# Nanobody variants against a bacterial Fido domain-containing protein

Target, a Fido domain-containing protein from Bacteria: MTWDWIQPSVVYAIHDKQLAEHGGAAGIKDRNLIESALARPQQRATYGNPPPDAADLAAAYAFGIVRNHGFNDGNKRIAWILARLFLALNKCTLQFDQSEAYTTMMSLSAGNLGEQEFAEWLRQRIV

Starting nanobody, numbered sequentially along the chain: DVQLVESGGGLVQPGGSLRLSCAASGFTPNMIAVGWFRQAPGKEREFIGAIILMIGINYYEVSEKGRFTISRDNSKNTLYLQMNSLRPEDTAVYYCAADRGLIFSSNHLYWGQGTLVTVSS

Here is the predicted structure of the unmutated complex.
């Protein structure tokens, strides 16, 4: 299975746009934490058993960003955007309710929802 | 289906500015990005930058940092390339392109016909 990955330069562009639109603390807390988060989906694709699907990999993106907290602000919003973008890049159409997505991302960020649970939530909404 | 028509090219002096337009139509739900390439005489097409349609985010080739800005008017389905501080080496045919992926990493590009920009004294 060949996946289309999100390049780090795109992730940094997303962060810049989110700050311009929503405010918050500028800049990057730790670039290594961001790079580590972006490596998670590729590690899952390489070593995962059973092999991950698109929802698993999108969830790995989101989980890595919210848990690593590499940006000073906007980690939840960036995580959600990356999950959506990864699915779109890999030919998956996601249908979701905005308020439900917000609540789900809050739970993921707070540690009340696990990575696998979030993957299943995404999987059920791929049409 | 997908149609891209560039305009706004012409002759400009070094140090000048120019704004190119790309009228776009026929996008499908799986279209991810739209952006700009250029091709100078005798050279390969070179990626300039793109907008990720789902989220309206711009990203650029590093070497063009700061001089070029991409924007989009969703109400008119028009992509723009604002070029500032132009140099003779910016002389090229400029192409609008659309993609189901992130343009610099895909083989499935839809191309416009191009618009010529000449930077000369």
């Amino acid at each position: 299975m060949t996946w289309d990955w999100i390049q780090p330069s795109v992730v940094y562009a997303i962060h810049d746009k989110q700050l311009a639109e929503h405010g918050g603390a500028a800049g990057i807390k730790d670039r290594n934490l961001i790079e580590s988060a972006l490596a998670r989906p590729q590690q899952r694709a390489t070593y995962g058993n059973p092999p991950p699907d698109a929802a698993d990999l999108a969830a790995a993106y989101a989980f890595g960003i919210v848990r690593n907290h590499g940006f000073n602000d906007g980690n939840k919003r960036i995580a959600w955007i990356l999950a959506r973008l990864f699915l779109a890049l890999n030919k998956c159409t996601l249908q979701f309710d905005q308020s439900e997505a917000y609540t789900t991302m809050m739970s993921l960020s707070a540690g009340n929802l696990g990575e696998q649970e979030f993957a299943e939530w995404l999987r059920q909404r791929i049409v | 289906d997908v149609q891209l028509v560039e305009s706004g090219g012409g002759l400009v002096q070094p140090g000048g500015s120019l704004r190119l337009s790309c009228a776009a139509s026929g996008f499908t739900p799986n279209m991810i990005a739209v952006g700009w390439f250029r091709q100078a005489p005798g050279k390969e097409r070179e990626f300039i930058g793109a907008i990720i349609l789902m989220i309206g985010i711009n990203y650029y080739e590093v070497s063009e940092k700061g001089r070029f800005t991409i924007s989009r008017d969703n109400s008119k389905n028009t992509l723009y390339l604002q070029m500032n501080s132009l140099r003779p080496e910016d002389t090229a045919v400029y192409y609008c392109a659309a993609d189901r992926g992130l343009i610099f990493s895909s083989n499935h590009l839809y191309w416009g016909q191009g618009t010529l920009v000449t930077v000369s004294s």

All structures and mutation effects were predicted by computation, not measured in experiments.

## Round 1: M54Y/G56S

M54Y/G56S ranked worse than the starting design, which remained the current lead. In the binder's CDR2, M54 had rested against target R84 and L85, and the G56 backbone had hydrogen-bonded to target K17. The variant could not be placed reliably, so its contacts offered no explanation.

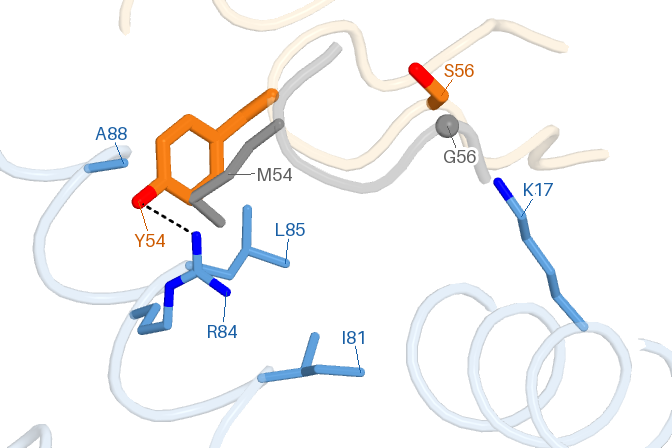
M54Y/G56S near target K17, R84 and L85, with old side chains in gray, new ones in orange and target residues in blue. Dashes in these pictures mark polar contacts in a single prediction; some don't hold up in repeat predictions, and the text doesn't count them.

## Round 2: M54E/I57V/N107E

M54E/I57V/N107E scored below the current lead and gave no dependable binding geometry. Binder I57 had covered target A13, I14 and K17, while N107 had no stable partner. Placing a charge beside target L85 or shortening residue 57 may have weakened the nonpolar packing.

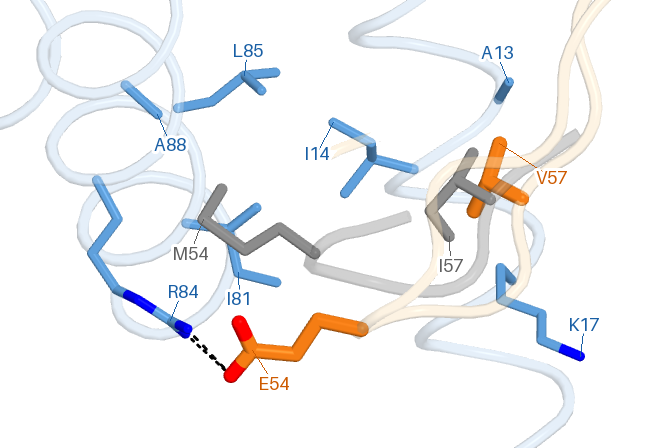
M54E and I57V with target A13, I14, K17, R84 and L85.

## Round 3: I55V/I57T/I103R

I55V/I57T/I103R was predicted to be beneficial and became the current lead. The smaller V55 kept target I81 but lost I14, and T57 retained the contacts with target A13, I14 and K17. In CDR3, where I103 had made no lasting contact, arginine formed a salt bridge with target D4. That pairing may have outweighed the lost packing, though no mutation was tested alone.

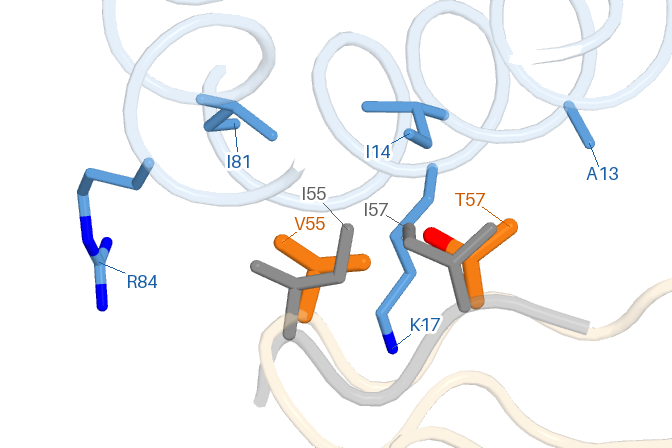
I55V/I57T with target A13, I14, K17 and I81.

## Round 4: G56D/N58A/L109D

G56D/N58A/L109D ranked far better and was carried forward. G56 had only grazed target K17 in the previous lead, whereas D56 made both a backbone hydrogen bond and a salt bridge to it. A58, like the asparagine before it, brushed target A13, and residue 109 stayed out of contact. Elsewhere, binder I52 gained target V10, while L102 lost target L85 and R103 lost its bridge to target D4. A carboxylate beside the lysine was the most plausible source of the gain, but its share was not isolated.

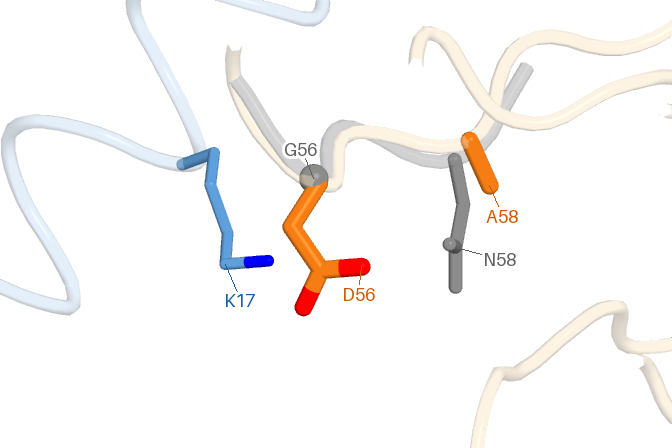
G56D/N58A with target K17.

## Round 5: R100D/G101F

R100D/G101F was computed to be strongly unfavorable. Both original CDR3 residues had lightly touched target L89, and the variant had no trustworthy placement. Reversing a charge or replacing a flexible glycine might have disturbed the loop.

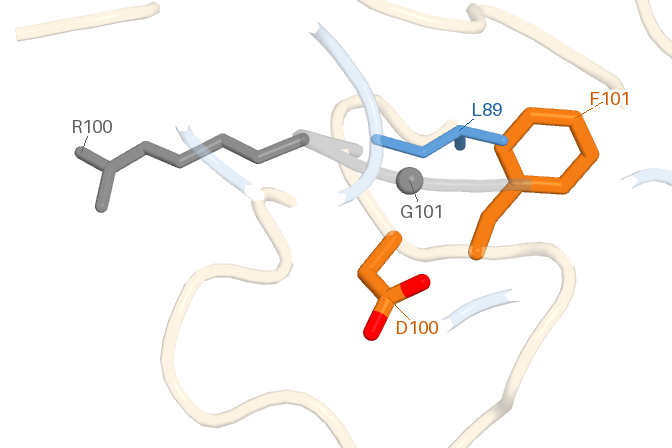
R100D/G101F near target L89, with the variant laid onto the earlier design's pose.

## Round 6: I32F/I52D/G101A

I32F/I52D/G101A scored far below the current lead, and its binding mode was uncertain. I32 in CDR1 had packed against target A88 and L89, and binder I52 against target V10 and I14. Aspartate would be costly to bury on that nonpolar surface, and phenylalanine may have been too bulky.

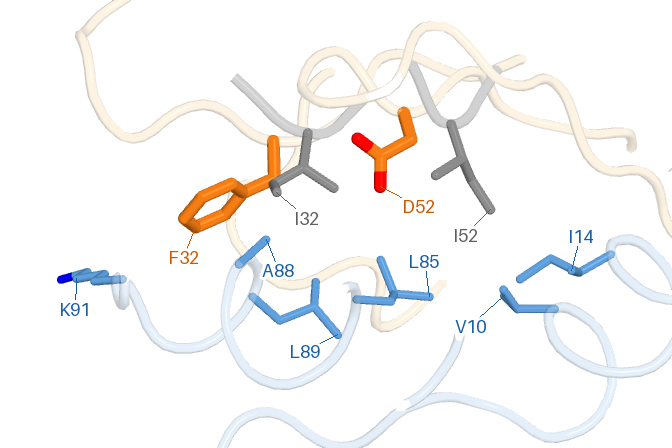
I32F/I52D with target V10, I14, A88 and L89.

## Round 7: M54E/T57V/S105T

With M54E/T57V/S105T, the design ranked far worse. E54 traded methionine's packing against target R84 and L85 for a salt bridge to R84. V57 kept threonine's partners, and residue 105 still had none. Binder I52 shifted from target V10 and I14 to L85, and V55 lost target I14. The new charge pair apparently could not replace the lost hydrophobic contact.

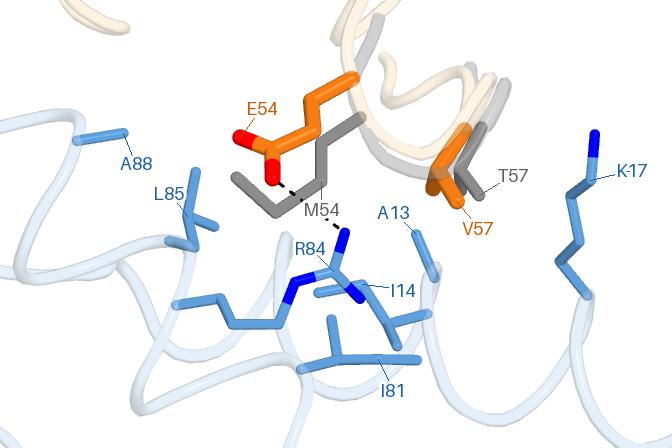
M54E/T57V with target A13, I14, K17, R84 and L85.

## Round 8: M31I/T57V/G101R

M31I/T57V/G101R was predicted to be deleterious. Residue 31 remained off the interface, V57 held the same contacts, and R101 skimmed target D4 as well as L89. Binder R103 regained its bridge to target D4, but I52 lost target I14 and L102 lost target V10. Again, an added salt bridge came with less packing and a poorer result.

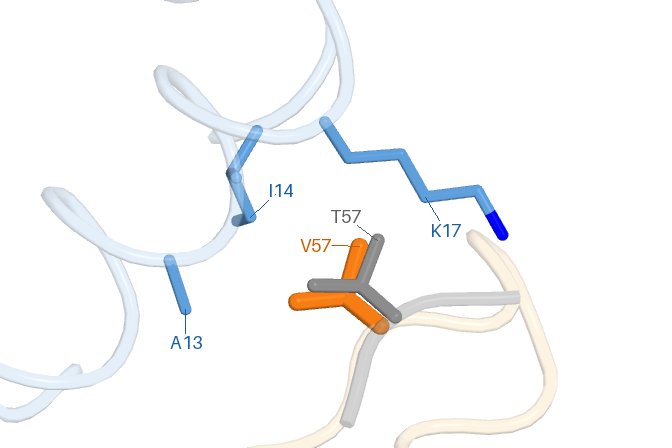
T57V with target A13, I14 and K17.

## Round 9: M31I/S105T

M31I/S105T was predicted to be neutral, and the current lead was kept. Neither position engaged the target steadily before or after, which probably explained the tolerance. Binder I52 lost its contact with target V10 at no evident cost.

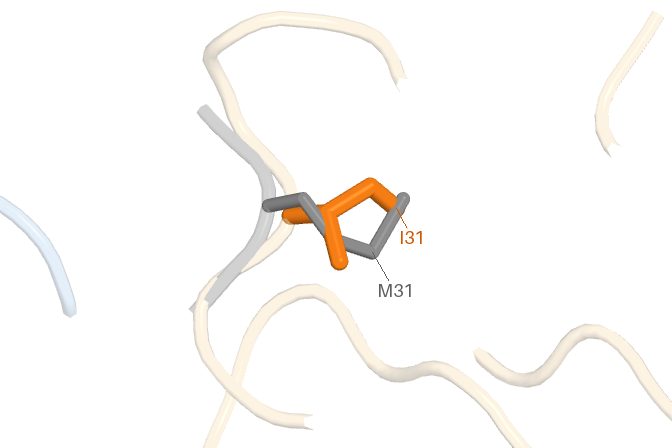
M31I, with no target residue close enough to be drawn.

## Round 10: M31I/T57V

M31I/T57V scored about level with the current lead and was not adopted. I31 found no partner, and valine, similar in shape to threonine, still lay against target A13, I14 and K17. Binder I52 and V55 both lost target I14. This variant differed from round 8 only in keeping G101, which pointed to G101R as the cause of that earlier drop.

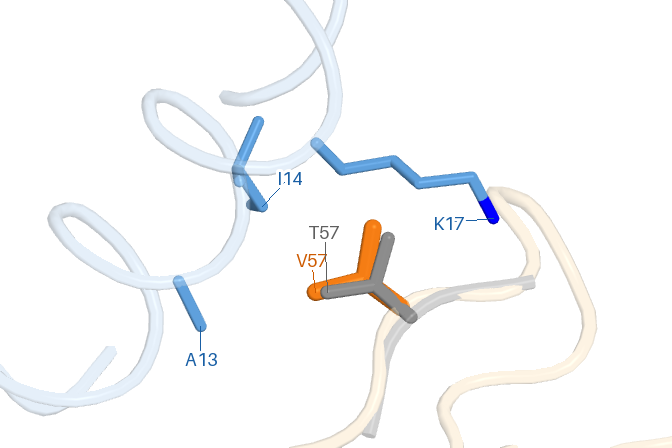
T57V beside target A13, I14 and K17.

## Round 11: T57V/G101K

T57V/G101K ranked far worse than the current lead. K101 packed against target D4 and formed a salt bridge with it, in place of glycine's light touch on target L89. V57 kept its partners, while I52 and V55 lost target I14, just as in the neutral round 10. The lysine was therefore the likelier cause, perhaps because the loop needed glycine's flexibility, though the contacts did not explain the penalty.

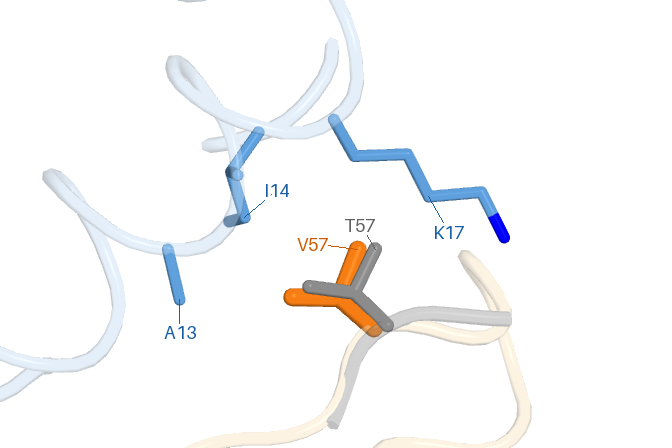
T57V and target residues A13, I14 and K17.

## Round 12: I32V/Y59A/R103N

I32V/Y59A/R103N was computed to be highly unfavorable, and no reliable complex emerged. All three mutations shortened side chains that had met the target: I32 at target A88 and L89, Y59 at target V10, and R103 marginally at target W5 and Q7. Reduced coverage was a reasonable explanation, but the effects could not be separated.

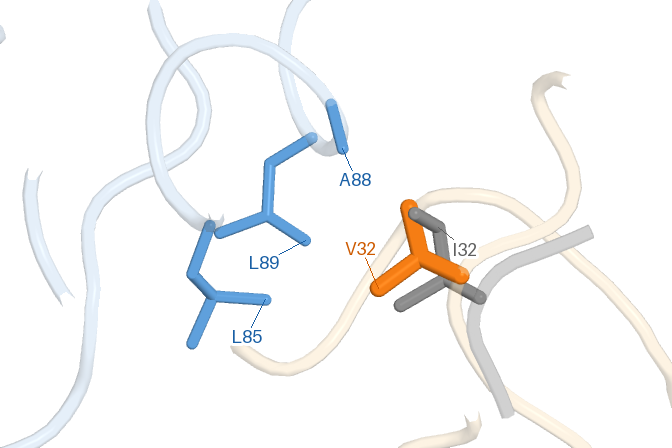
I32V with target L85, A88 and L89.

## Round 13: R100M/G101F

R100M/G101F scored below the current lead. M100 grazed target L89 as arginine had, and the large F101 ring only brushed target D4 and L89. Neighboring L102 lost target V10, suggesting that the added bulk unsettled the loop. The penalty was smaller than in round 5, so alongside F101, methionine was better tolerated than aspartate at position 100.

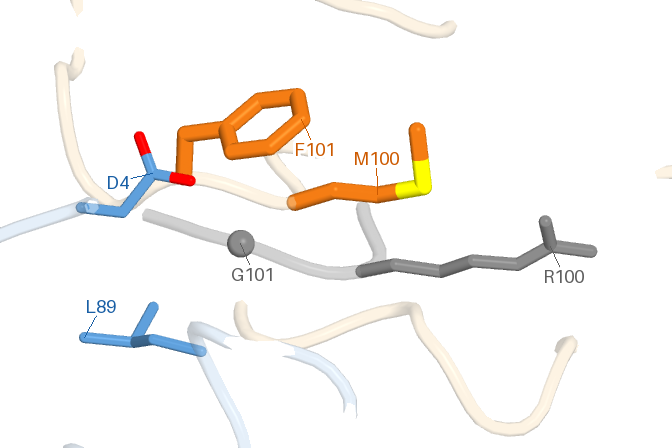
R100M/G101F with target D4 and L89.

## Round 14: V55I/D109L

V55I/D109L, which restored two starting residues, ranked better and became the current lead. I55 met target I14 and I81, as V55 had in the previous lead, and residue 109 again had no steady contact. Binder I52 exchanged target I14 for L85, and L102 gained a backbone hydrogen bond to target Q7. Isoleucine's extra carbon may have filled the nonpolar patch more fully, although an indirect effect of L109 was also possible.

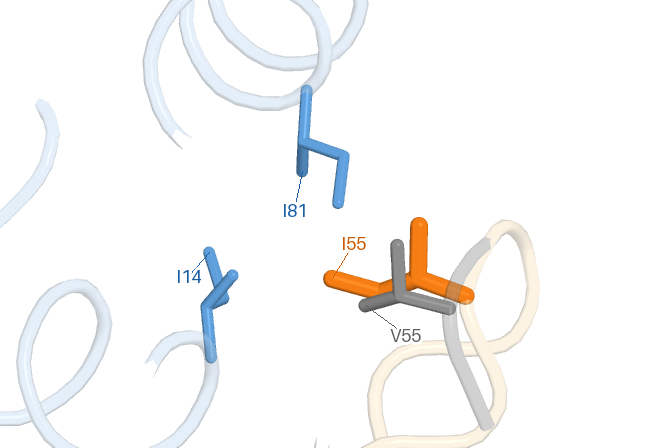
V55I with target I14 and I81.

## Round 15: I32W/D56Q/L102K

I32W/D56Q/L102K was predicted to be strongly deleterious and could not be positioned with confidence. Glutamine removed the charge that had paired with target K17, and tryptophan added bulk where I32 had met target A88 and L89. Lysine replaced a leucine seated among target V10, L85 and L89. Any of these could have contributed.

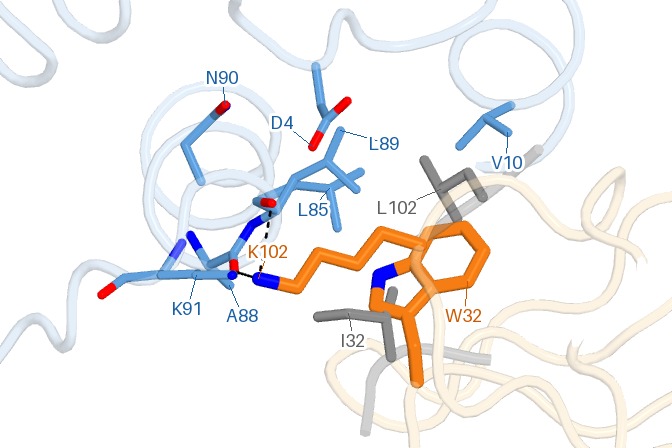
I32W and L102K with target V10, L85, A88 and L89.

## Round 16: L102G/R103L

L102G/R103L scored far below the current lead. L102 had covered target V10, L85 and L89 and hydrogen-bonded to Q7, but glycine made only glancing contact with target D4 and L89. L103 settled against target L89, giving up arginine's hydrogen bond to the target W5 backbone and its packing against Q7. A leucine one position along evidently did not compensate.

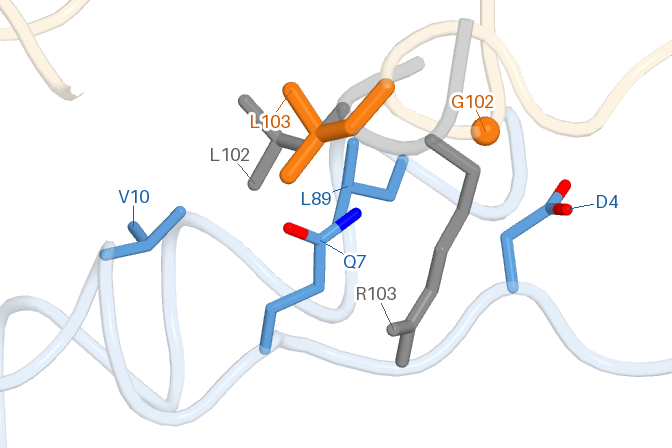
L102G/R103L with target D4, Q7, V10 and L89, the old binder laid onto the new pose.

## Round 17: I32W/M54F/L102M

I32W/M54F/L102M ranked far worse, with no dependable model of the complex. Together, the original residues had covered target V10, R84, L85, A88 and L89. All three replacements were hydrophobic, which suggested that this surface needed the right shapes as well as nonpolar character.

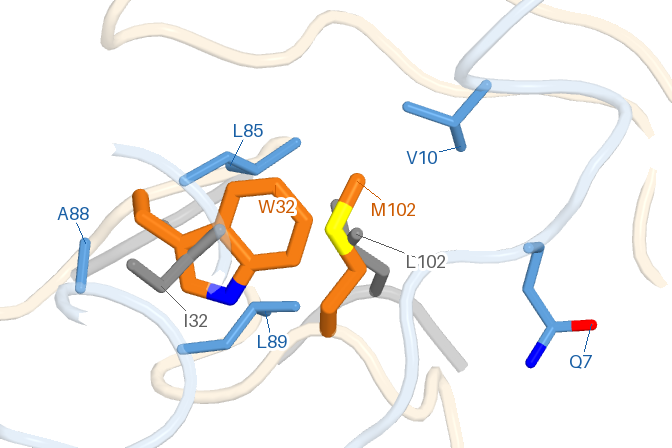
I32W and L102M with target Q7, V10, L85, A88 and L89.

## The final design

The best design was the round 14 variant. It carried G56D/I57T/N58A/I103R relative to the start, ranked far better than the start and had a confidently predicted interface.

Final nanobody: DVQLVESGGGLVQPGGSLRLSCAASGFTPNMIAVGWFRQAPGKEREFIGAIILMIDTAYYEVSEKGRFTISRDNSKNTLYLQMNSLRPEDTAVYYCAADRGLRFSSNHLYWGQGTLVTVSS

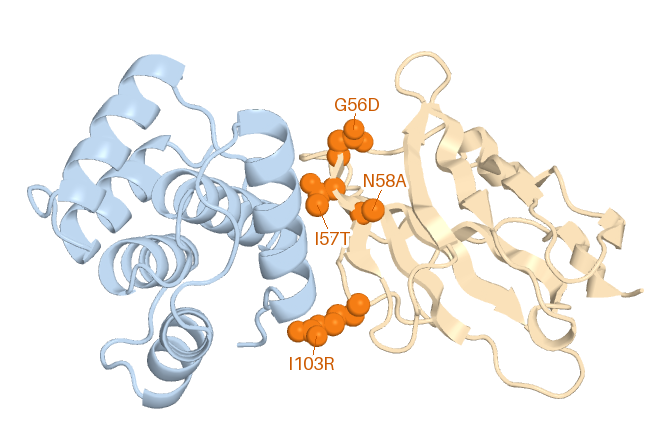
The final complex, with the target in pale blue, the binder in pale orange and side chains that differ from the start as orange spheres.

## What the target wants from a binder

The predictions favored aliphatic side chains over the target's nonpolar helical surface: binder I32 on target A88 and L89, I52 on V10 and L85, M54 on R84 and L85, I55 on I14 and I81, and L102 on V10, L85 and L89. Binder Y59 added aromatic packing against target V10.

Among polar contacts, they favored aspartate at binder position 56, paired with target K17, and hydrogen bonds from L102 and R103 to the target loop at Q7 and W5. Binder position 57 accepted threonine or valine, and positions 31 and 105 tolerated conservative mutations.

The predictions disfavored variants that replaced binder G101, put aromatic rings at 32 or 54, placed charges at 52, 54 or 102, or trimmed 32, 59 or 102, although these mutations all came in combinations. New salt bridges to target D4 or R84 did not rescue variants that also lost packing and gave up G101 or M54.